The target is the type III secretion chaperone SycN from Betaproteobacteria: MSNGYADIALAEFCQRNRLPELRFDSQGLCHLLLDGDLPVTLRNVPQRQRVTVIVQVQPQLPDHPSRAWLEASLSAALNPMLDDQPGLGWHPEMGVVAYAHLDQSPDTAAQLETTLAQLAEWVRDWRETHAR

Our starting antibody Fv, with each chain numbered sequentially: VH: QVQLQQSDAELVKPGASVKISCKASGYNFTNNAMHWAKQKPEQGLEWIGYINPDTGYTKYNEKFKGKATLTADKSSSTAYMQLNSLTSEDSAVYFCKRNSKNHWGQGTTLTVSS VL: DIQMTQSPASLSVSVGETVTITCRASENIFVLLAWYQQKQGKSPQLLVYAASKLADGVPSRFSGSGSGTQYSLKINSLQSEDFGSYYCQHSLSRPYTFGGGTRLEIK

This is the structural model for those sequences.
Amino acid sequence: MSNGYADIALAEFCQRNRLPELRFDSQGLCHLLLDGDLPVTLRNVPQRQRVTVIVQVQPQLPDHPSRAWLEASLSAALNPMLDDQPGLGWHPEMGVVAYAHLDQSPDTAAQLETTLAQLAEWVRDWRETHAR
Amino acid sequence: QVQLQQSDAELVKPGASVKISCKASGYNFTNNAMHWAKQKPEQGLEWIGYINPDTGYTKYNEKFKGKATLTADKSSSTAYMQLNSLTSEDSAVYFCKRNSKNHWGQGTTLTVSS
Amino acid sequence: DIQMTQSPASLSVSVGETVTITCRASENIFVLLAWYQQKQGKSPQLLVYAASKLADGVPSRFSGSGSGTQYSLKINSLQSEDFGSYYCQHSLSRPYTFGGGTRLEIK
């Protein structure tokens, strides 16, 4: 089943932010770059009636992660289990990522904007204290 | 309970330097960047920069490069801001702030007077 | 640098009135905008983040809205404790600039 709310939400997001009309590709992905340094991937998950917002924290794992980095990253990885956001993970093509799920609803476009803003702020705080 | 305790008000002469402190408690000091802001009396706020207290890495607003120097002491959980070559334009209240979170120090008033 | 233009600079109003303060960014900030309240002699306190989300403990008479370059803070049914100064700040890119502030005074 196609995710009609996801397509509508993406169109409204683009209109509100004066972006070109973006669409989900055949894999259900949409990519954009915030302020030139914050890669964002939106993932349409029609089987779960969800959109996932994914923000790249950094392109690669640290070569020699500190104990503090490991503790922080593993703690953040538990956020979804504790009904918190964002989660943190590693993907071979996207790097270290922070993510949050949105449920489909009439408000999905507004949720997308605020979730992206919250994730972007979280990633910037992370970069200031854990990257480098 | 998170607390950021700043040093007392300073009255200094033009041309001098001053070092303002911000002592943190109630959270992990080294896992949270410390931001600094300037507020002239009854005027707006300006972001100065931040320091990573674990590594000492700093990033400055271009306007404050050369004016402000940020440092941190992990053993005392204290961040510092030094202001150099003071002029009357540096008279302001200065705040420390824990990264993006709503935790501000109480402010340190700096008065530069001849 | 992204410039934040806040208006009005000051406002004299009575308890019970509704107030709207605006903030315009020089470029799209993608709702990466916060509102702070500052009472005289105190540090700023977060009211709103992500343009529209109320910080914990903030009364529902406060609301934030906007997208793109134009944002607003609305205070319904003003209370005596709401007088003070208000600032917007973006967090899209460094430097994280503030609006010039709005001083809200009792008429």
């Amino acid at each position: 089943m196609s995710n009609g709310y996801a397509d509508i939400a993406l169109a409204e997001f683009c209109q509100r932010n004066r972006l070109p009309e973006l669409r989900f590709d055949s894999q259900g992905l949409c990519h954009l770059l915030l302020d030139g340094d914050l890669p964002v991937t939106l993932r349409n998950v029609p089987q779960r009636q969800r959109v996932t917002v994914i923000v790249q924290v950094q392109p690669q794992l640290p070569d020699h992660p500190s104990r503090a980095w490991l503790e922080a990253s593993l703690s953040a990885a538990l956020n979804p289990m504790l009904d918190d956001q964002p989660g943190l993970g590693w993907h071979p093509e996207m790097g270290v990522v922070a993510y949050a799920h949105l449920d489909q609803s009439p408000d999905t476009a507004a949720q997308l904007e605020t979730t992206l803003a919250q994730l972007a702020e979280w990633v910037r705080d992370w970069r200031e204290t854990h990257a480098r | 309970q998170v607390q950021l305790q700043q040093s007392d008000a300073e009255l200094v002469k033009p041309g001098a330097s001053v070092k303002i402190s911000c002592k943190a408690s109630g959270y992990n000091f080294t896992n949270n960047a410390m931001h600094w802001a300037k507020q002239k009396p009854e005027q707006g706020l300006e972001w100065i920069g931040y320091i990573n207290p674990d590594t000492g890495y700093t990033k400055y607003n271009e306007k404050f490069k050369g004016k402000a120097t940020l440092t941190a002491d992990k053993s005392s959980s204290t961040a510092y801001m030094q202001l150099n070559s003071l002029t009357s334009e540096d008279s302001a209240v200065y705040f420390c702030k824990r990264n993006s979170k709503n935790h501000w120090g109480q402010g340190t008033t700096l008065t530069v007077s001849s | 640098d992204i410039q934040m233009t806040q208006s009005p600079a000051s406002l004299s109003v009575s308890v019970g009135e509704t107030v709207t303060i605006t903030c315009r960014a020089s470029e799209n900030i993608f709702v990466l905008l916060a509102w702070y309240q500052q009472k005289q002699g105190k540090s700023p306190q977060l009211l709103v983040y992500a343009a529209s989300k109320l910080a914990d403990g903030v009364p529902s008479r406060f609301s934030g809205s906007g997208s793109g370059t134009q944002y607003s803070l609305k205070i319904n049914s003003l209370q005596s404790e709401d007088f003070g100064s208000y600032y917007c700040q973006h967090s899209l890119s460094r430097p994280y600039t503030f609006g010039g502030g709005t001083r809200l005074e009792i008429k």

Every structure and outcome here is a computational prediction, and none comes from an assay.

Our first candidate makes the swap light V31A in CDR-L1, where the valine rests against the target's E113. It ranks higher and becomes the running best. The alanine still reaches E113, and the backbone of light S91 gains a hydrogen bond to target R124. A smaller side chain may let the light chain settle more comfortably against the target's helix.

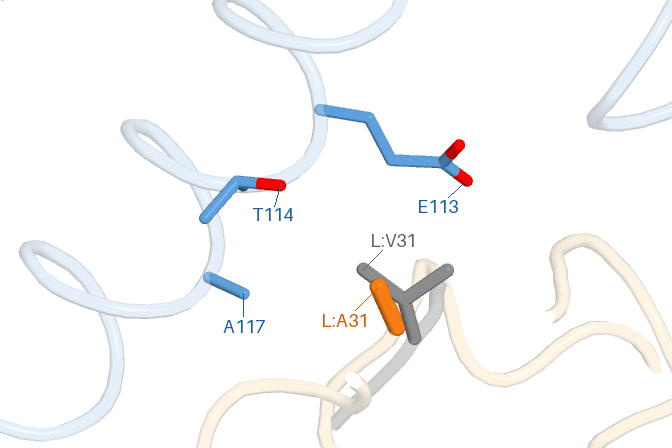
Light V31A, with the old side chain gray, the new one orange, and target E113, T114 and A117 blue. In every panel, a dashed line is a polar contact in that particular model; the text follows the consensus of the predictions, so the two can differ.

Next we pair light F30H with light S91Y. The phenylalanine nestles among target F13, N17, L19 and L34, while the CDR-L3 serine makes that backbone bond to R124. This candidate ranks far lower, and no reliable complex is predicted. A polar histidine may suit that largely hydrophobic patch poorly, though the tyrosine could share the blame.

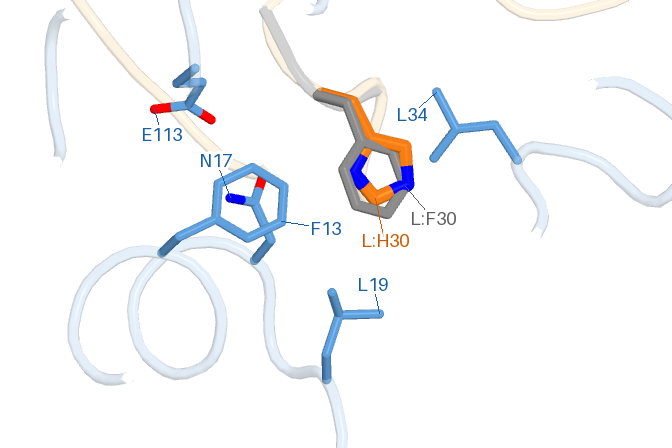
Light F30H, laid onto the earlier pose, with target F13, N17, L19 and L34.

Now take heavy Y50N in CDR-H2, where the tyrosine lies against target E128. The ranking falls far lower, and the antibody can no longer be placed with confidence. With only one swap involved, we can infer that the broad aromatic ring gives support that a short amide cannot.

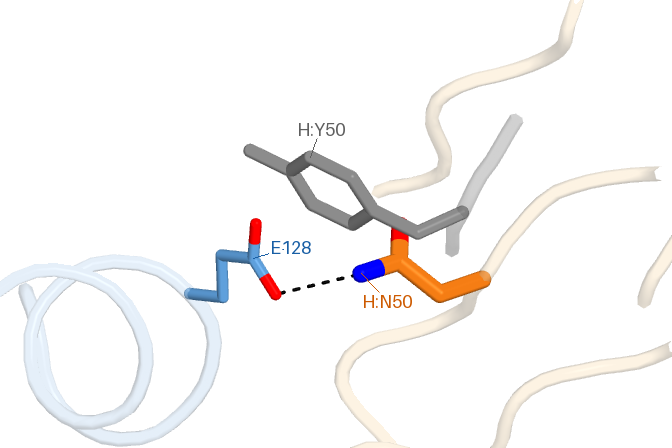
Heavy Y50N beside target E128.

Three swaps come together here: heavy Y57S, light A31P and light K53E. The tyrosine touches target R132, the alanine E113, and the lysine T114 and Q118. The combination ranks far lower, with no dependable pose to inspect. Losing a ring, constraining a loop with proline and reversing a charge near an acidic helix are all plausible causes.

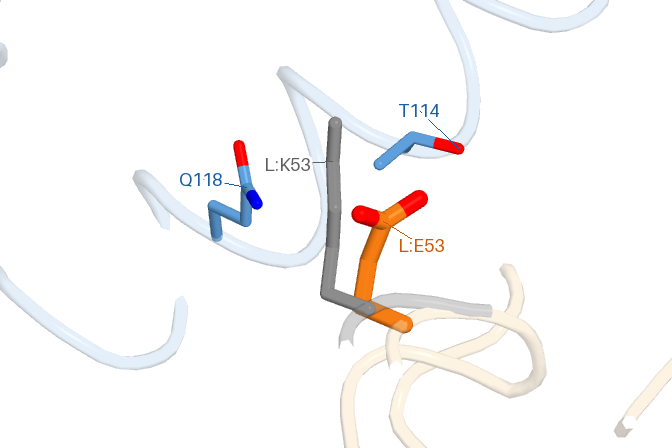
Light K53E beside target T114 and Q118.

Consider light L32V with light K53M. The CDR-L1 leucine meets target A117 and A120, and the CDR-L2 lysine lies along T114 and Q118. This pair ranks higher, so both swaps join the running best. The valine now touches A117 and E121, the methionine keeps the lysine's partners, and light A50 and heavy N31 come into contact with the target, although light S91 loses its bond. The fit along the helix may be better, but we cannot credit either swap alone.

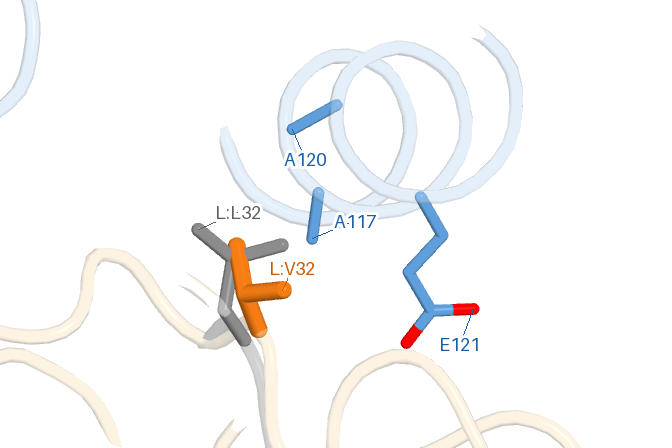
Light L32V with target A117, A120 and E121.

We turn to heavy N32A and heavy K101T. The CDR-H1 asparagine only grazes target T129, and the CDR-H3 lysine has no consistent partner on the target. The result ranks far lower. The alanine still grazes T129 and heavy N31 loses target H130, which hardly explains so large a drop. An effect on loop shape is possible.

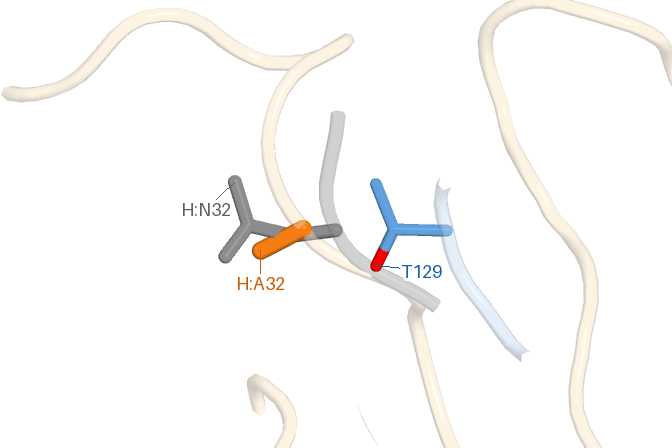
Heavy N32A beside target T129.

What about heavy N99G, at a CDR-H3 asparagine that leans on target D125? It ranks about level with the running best and is not kept. The glycine only brushes D125, while light S91 regains its backbone bond to target R124. Either the asparagine contributes little, or the changes offset each other.

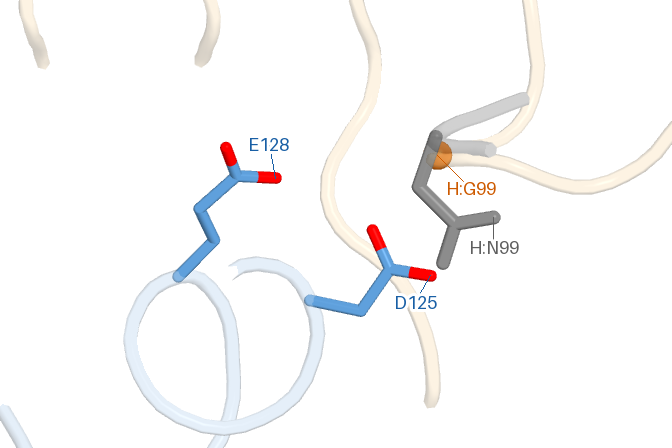
Heavy N99G with target D125 and E128.

The next candidate combines heavy N31S with heavy K101T. The CDR-H1 asparagine contacts target H130, and the lysine again holds no steady contact. It ranks far lower and yields no trustworthy pose. Two large drops now share heavy K101T, suggesting that the lysine supports the CDR-H3 loop, though neither candidate isolates it.

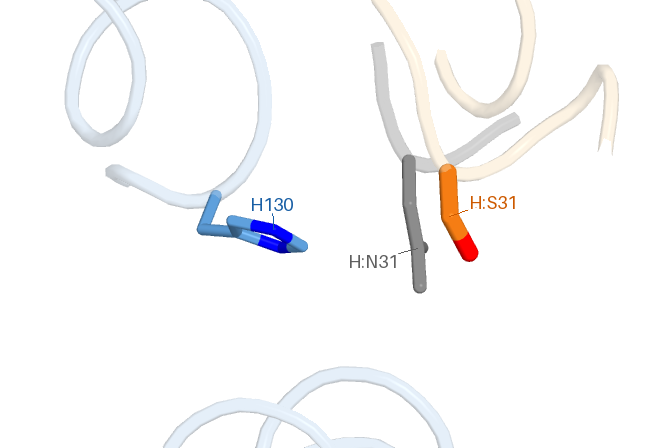
Heavy N31S, laid onto the earlier pose, beside target H130.

Now we try heavy N99D, light V32I and, in the framework, light Y49S. The asparagine touches target D125, the valine A117 and E121, and the tyrosine Q118. The ranking is essentially unchanged, and the running best stands. The new aspartate sits close to the like-charged D125, the isoleucine meets A117 and A120, and the serine just skims E121. These positions seem tolerant, although gains could be masking losses.

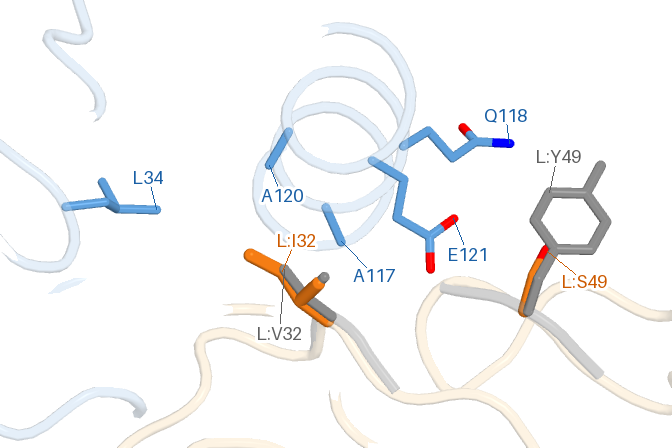
Light V32I and Y49S with target A117, Q118, A120 and E121.

Another trio is heavy N31S, heavy T55N and light Y96L. Beforehand, the asparagine touches target H130, the CDR-H2 threonine has no regular contact, and the CDR-L3 tyrosine hydrogen-bonds to target E128. This candidate ranks higher, and we carry all three forward. Heavy S31 makes a backbone hydrogen bond to target T129, heavy N55 grazes R132, and light L96 lets go of the target. Meanwhile, light R94 forms a salt bridge with E128, and light S91 hydrogen-bonds to target E121. Giving E128 a charged partner may be the benefit, but the swaps' separate roles are unknown.

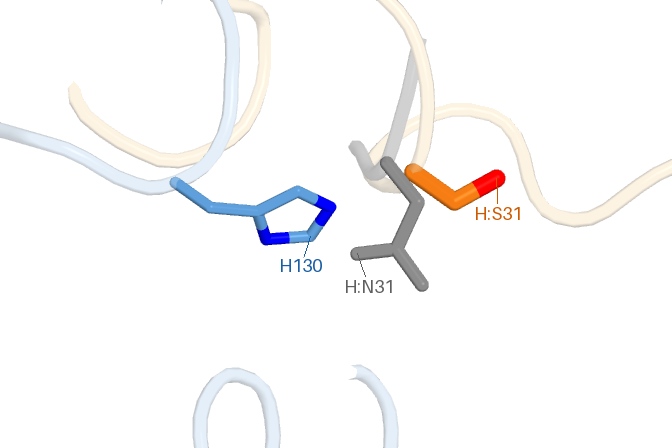
Heavy N31S beside target H130.

From there we make heavy Y57H, heavy S100F and light L92R. The tyrosine rests on target R132, and the CDR-H3 serine bonds to D125 through both backbone and side chain. The CDR-L3 leucine touches target D35 while its backbone bonds to R124. This set comes out far lower, without a credible pose. Phenylalanine lacks the serine's hydroxyl and may crowd the helix, although either other swap could also hurt.

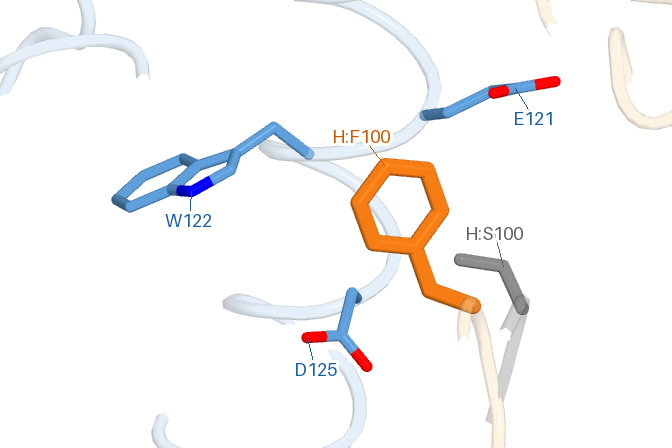
Heavy S100F with target E121, W122 and D125.

On the light chain, we next combine N28G, F30A and S93E. The asparagine hydrogen-bonds to target N17, the phenylalanine covers its hydrophobic patch, and the serine lightly touches target D35 and R124. The candidate ranks lower. Glycine loses N17, alanine retains only target L34, and glutamate brings negative charge up against D35. Each could cost something, and new contacts elsewhere apparently do not compensate.

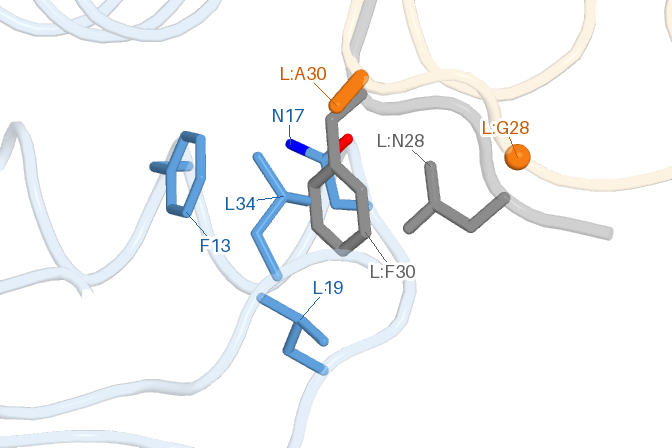
Light F30A and N28G with target F13, N17, L19 and L34.

Light F30L changes only that phenylalanine, which spans target F13, N17, L19 and L34. It ranks lower than the running best. Leucine keeps N17 and L34 but misses F13 and L19. Being hydrophobic seems insufficient here, and the ring's reach probably matters.

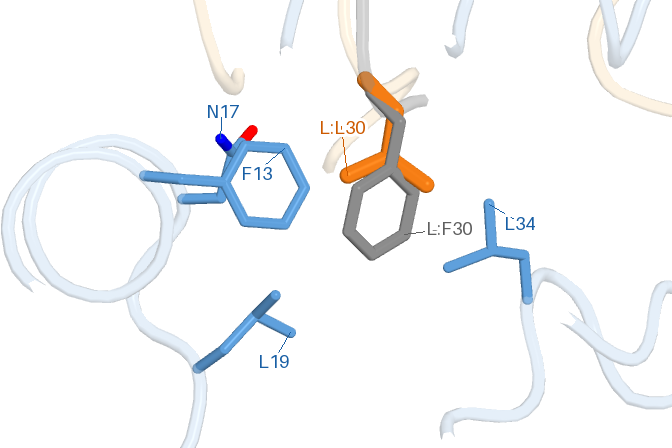
Light F30L with target F13, N17, L19 and L34.

Take light V32L together with light S52W. The valine sits against target A117, and the CDR-L2 serine barely reaches T114. Here the ranking is lower. The leucine touches target A117, A120 and E121, and the tryptophan finds A110, so lost contacts do not explain it. The result fits a preference for valine over leucine, but the bulky tryptophan could equally be responsible.

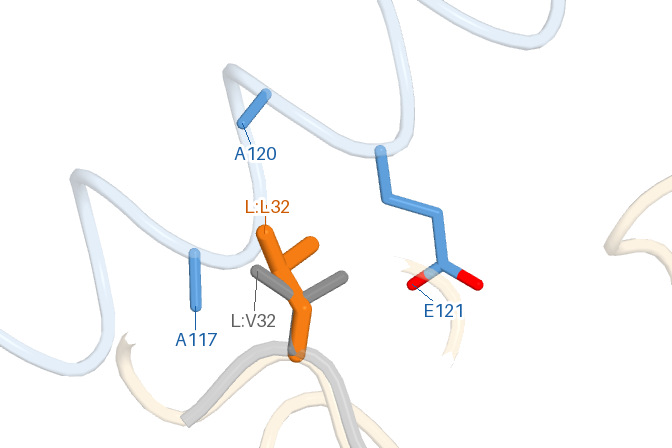
Light V32L with target A117, A120 and E121.

We then pair heavy S100Y with light R94I. The serine hydrogen-bonds to target D125, and the CDR-L3 arginine makes the salt bridge with E128. Together the swaps rank far lower, leaving the pose uncertain. The likely cause is disrupted polar pairing with one or both of those acidic residues.

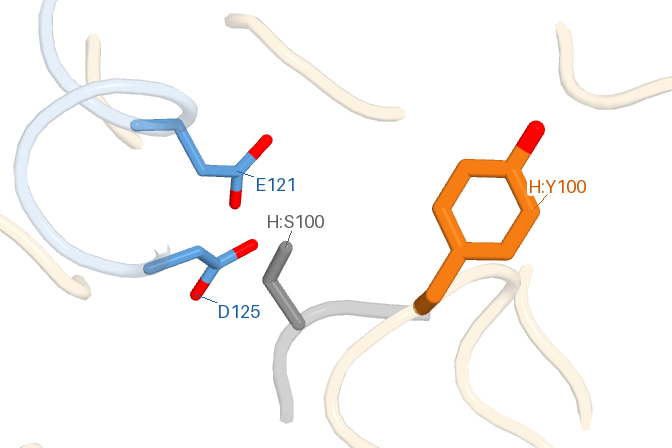
Heavy S100Y, laid onto the earlier pose, with target E121 and D125.

Now consider heavy N32R with light S91R. The asparagine skims target T129, and the serine hydrogen-bonds to E121. This candidate ranks about the same and is not adopted. Heavy R32 remains peripheral, while light R91 forms a salt bridge with E121. Heavy S31 and S100 lose their backbone bonds to the target, which may cancel that gain.

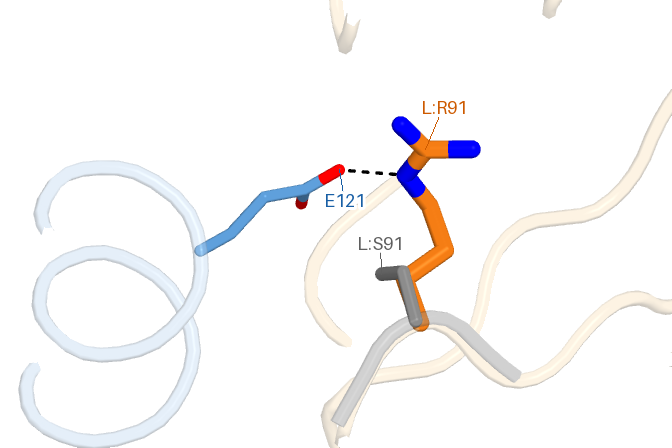
Light S91R beside target E121.

The overall best, then, carries heavy N31S and T55N with light V31A, L32V, K53M and Y96L. It ranks far higher than the start, and its interface is predicted with confidence.

Its sequence is: VH: QVQLQQSDAELVKPGASVKISCKASGYNFTSNAMHWAKQKPEQGLEWIGYINPDNGYTKYNEKFKGKATLTADKSSSTAYMQLNSLTSEDSAVYFCKRNSKNHWGQGTTLTVSS VL: DIQMTQSPASLSVSVGETVTITCRASENIFAVLAWYQQKQGKSPQLLVYAASMLADGVPSRFSGSGSGTQYSLKINSLQSEDFGSYYCQHSLSRPLTFGGGTRLEIK

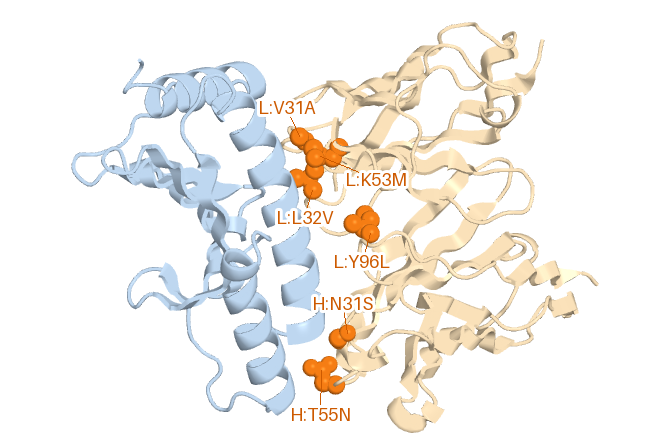
The final complex, with the target pale blue, the binder pale orange, and side chains that differ from the start as orange spheres.

So what does this target want? The predictions favor polar partners for the acidic residues along its last helix: a small serine at heavy 100 for D125, serine or arginine at light 91 for E121, and heavy H35, heavy Y50 and light R94 around E128. At the target patch formed by F13, N17, L19 and L34, they favor phenylalanine at light 30, with light N28 hydrogen-bonding alongside. Toward target E113 and A117, they favor alanine at light 31 and, less certainly, valine at light 32 together with methionine at light 53.

The clearest things to avoid, each shown by a single swap, are giving up the rings of heavy Y50 and light F30. Combined swaps also argue against an aromatic residue at heavy 100 and threonine at heavy 101. And an added contact, even a salt bridge, does not by itself mean stronger predicted binding.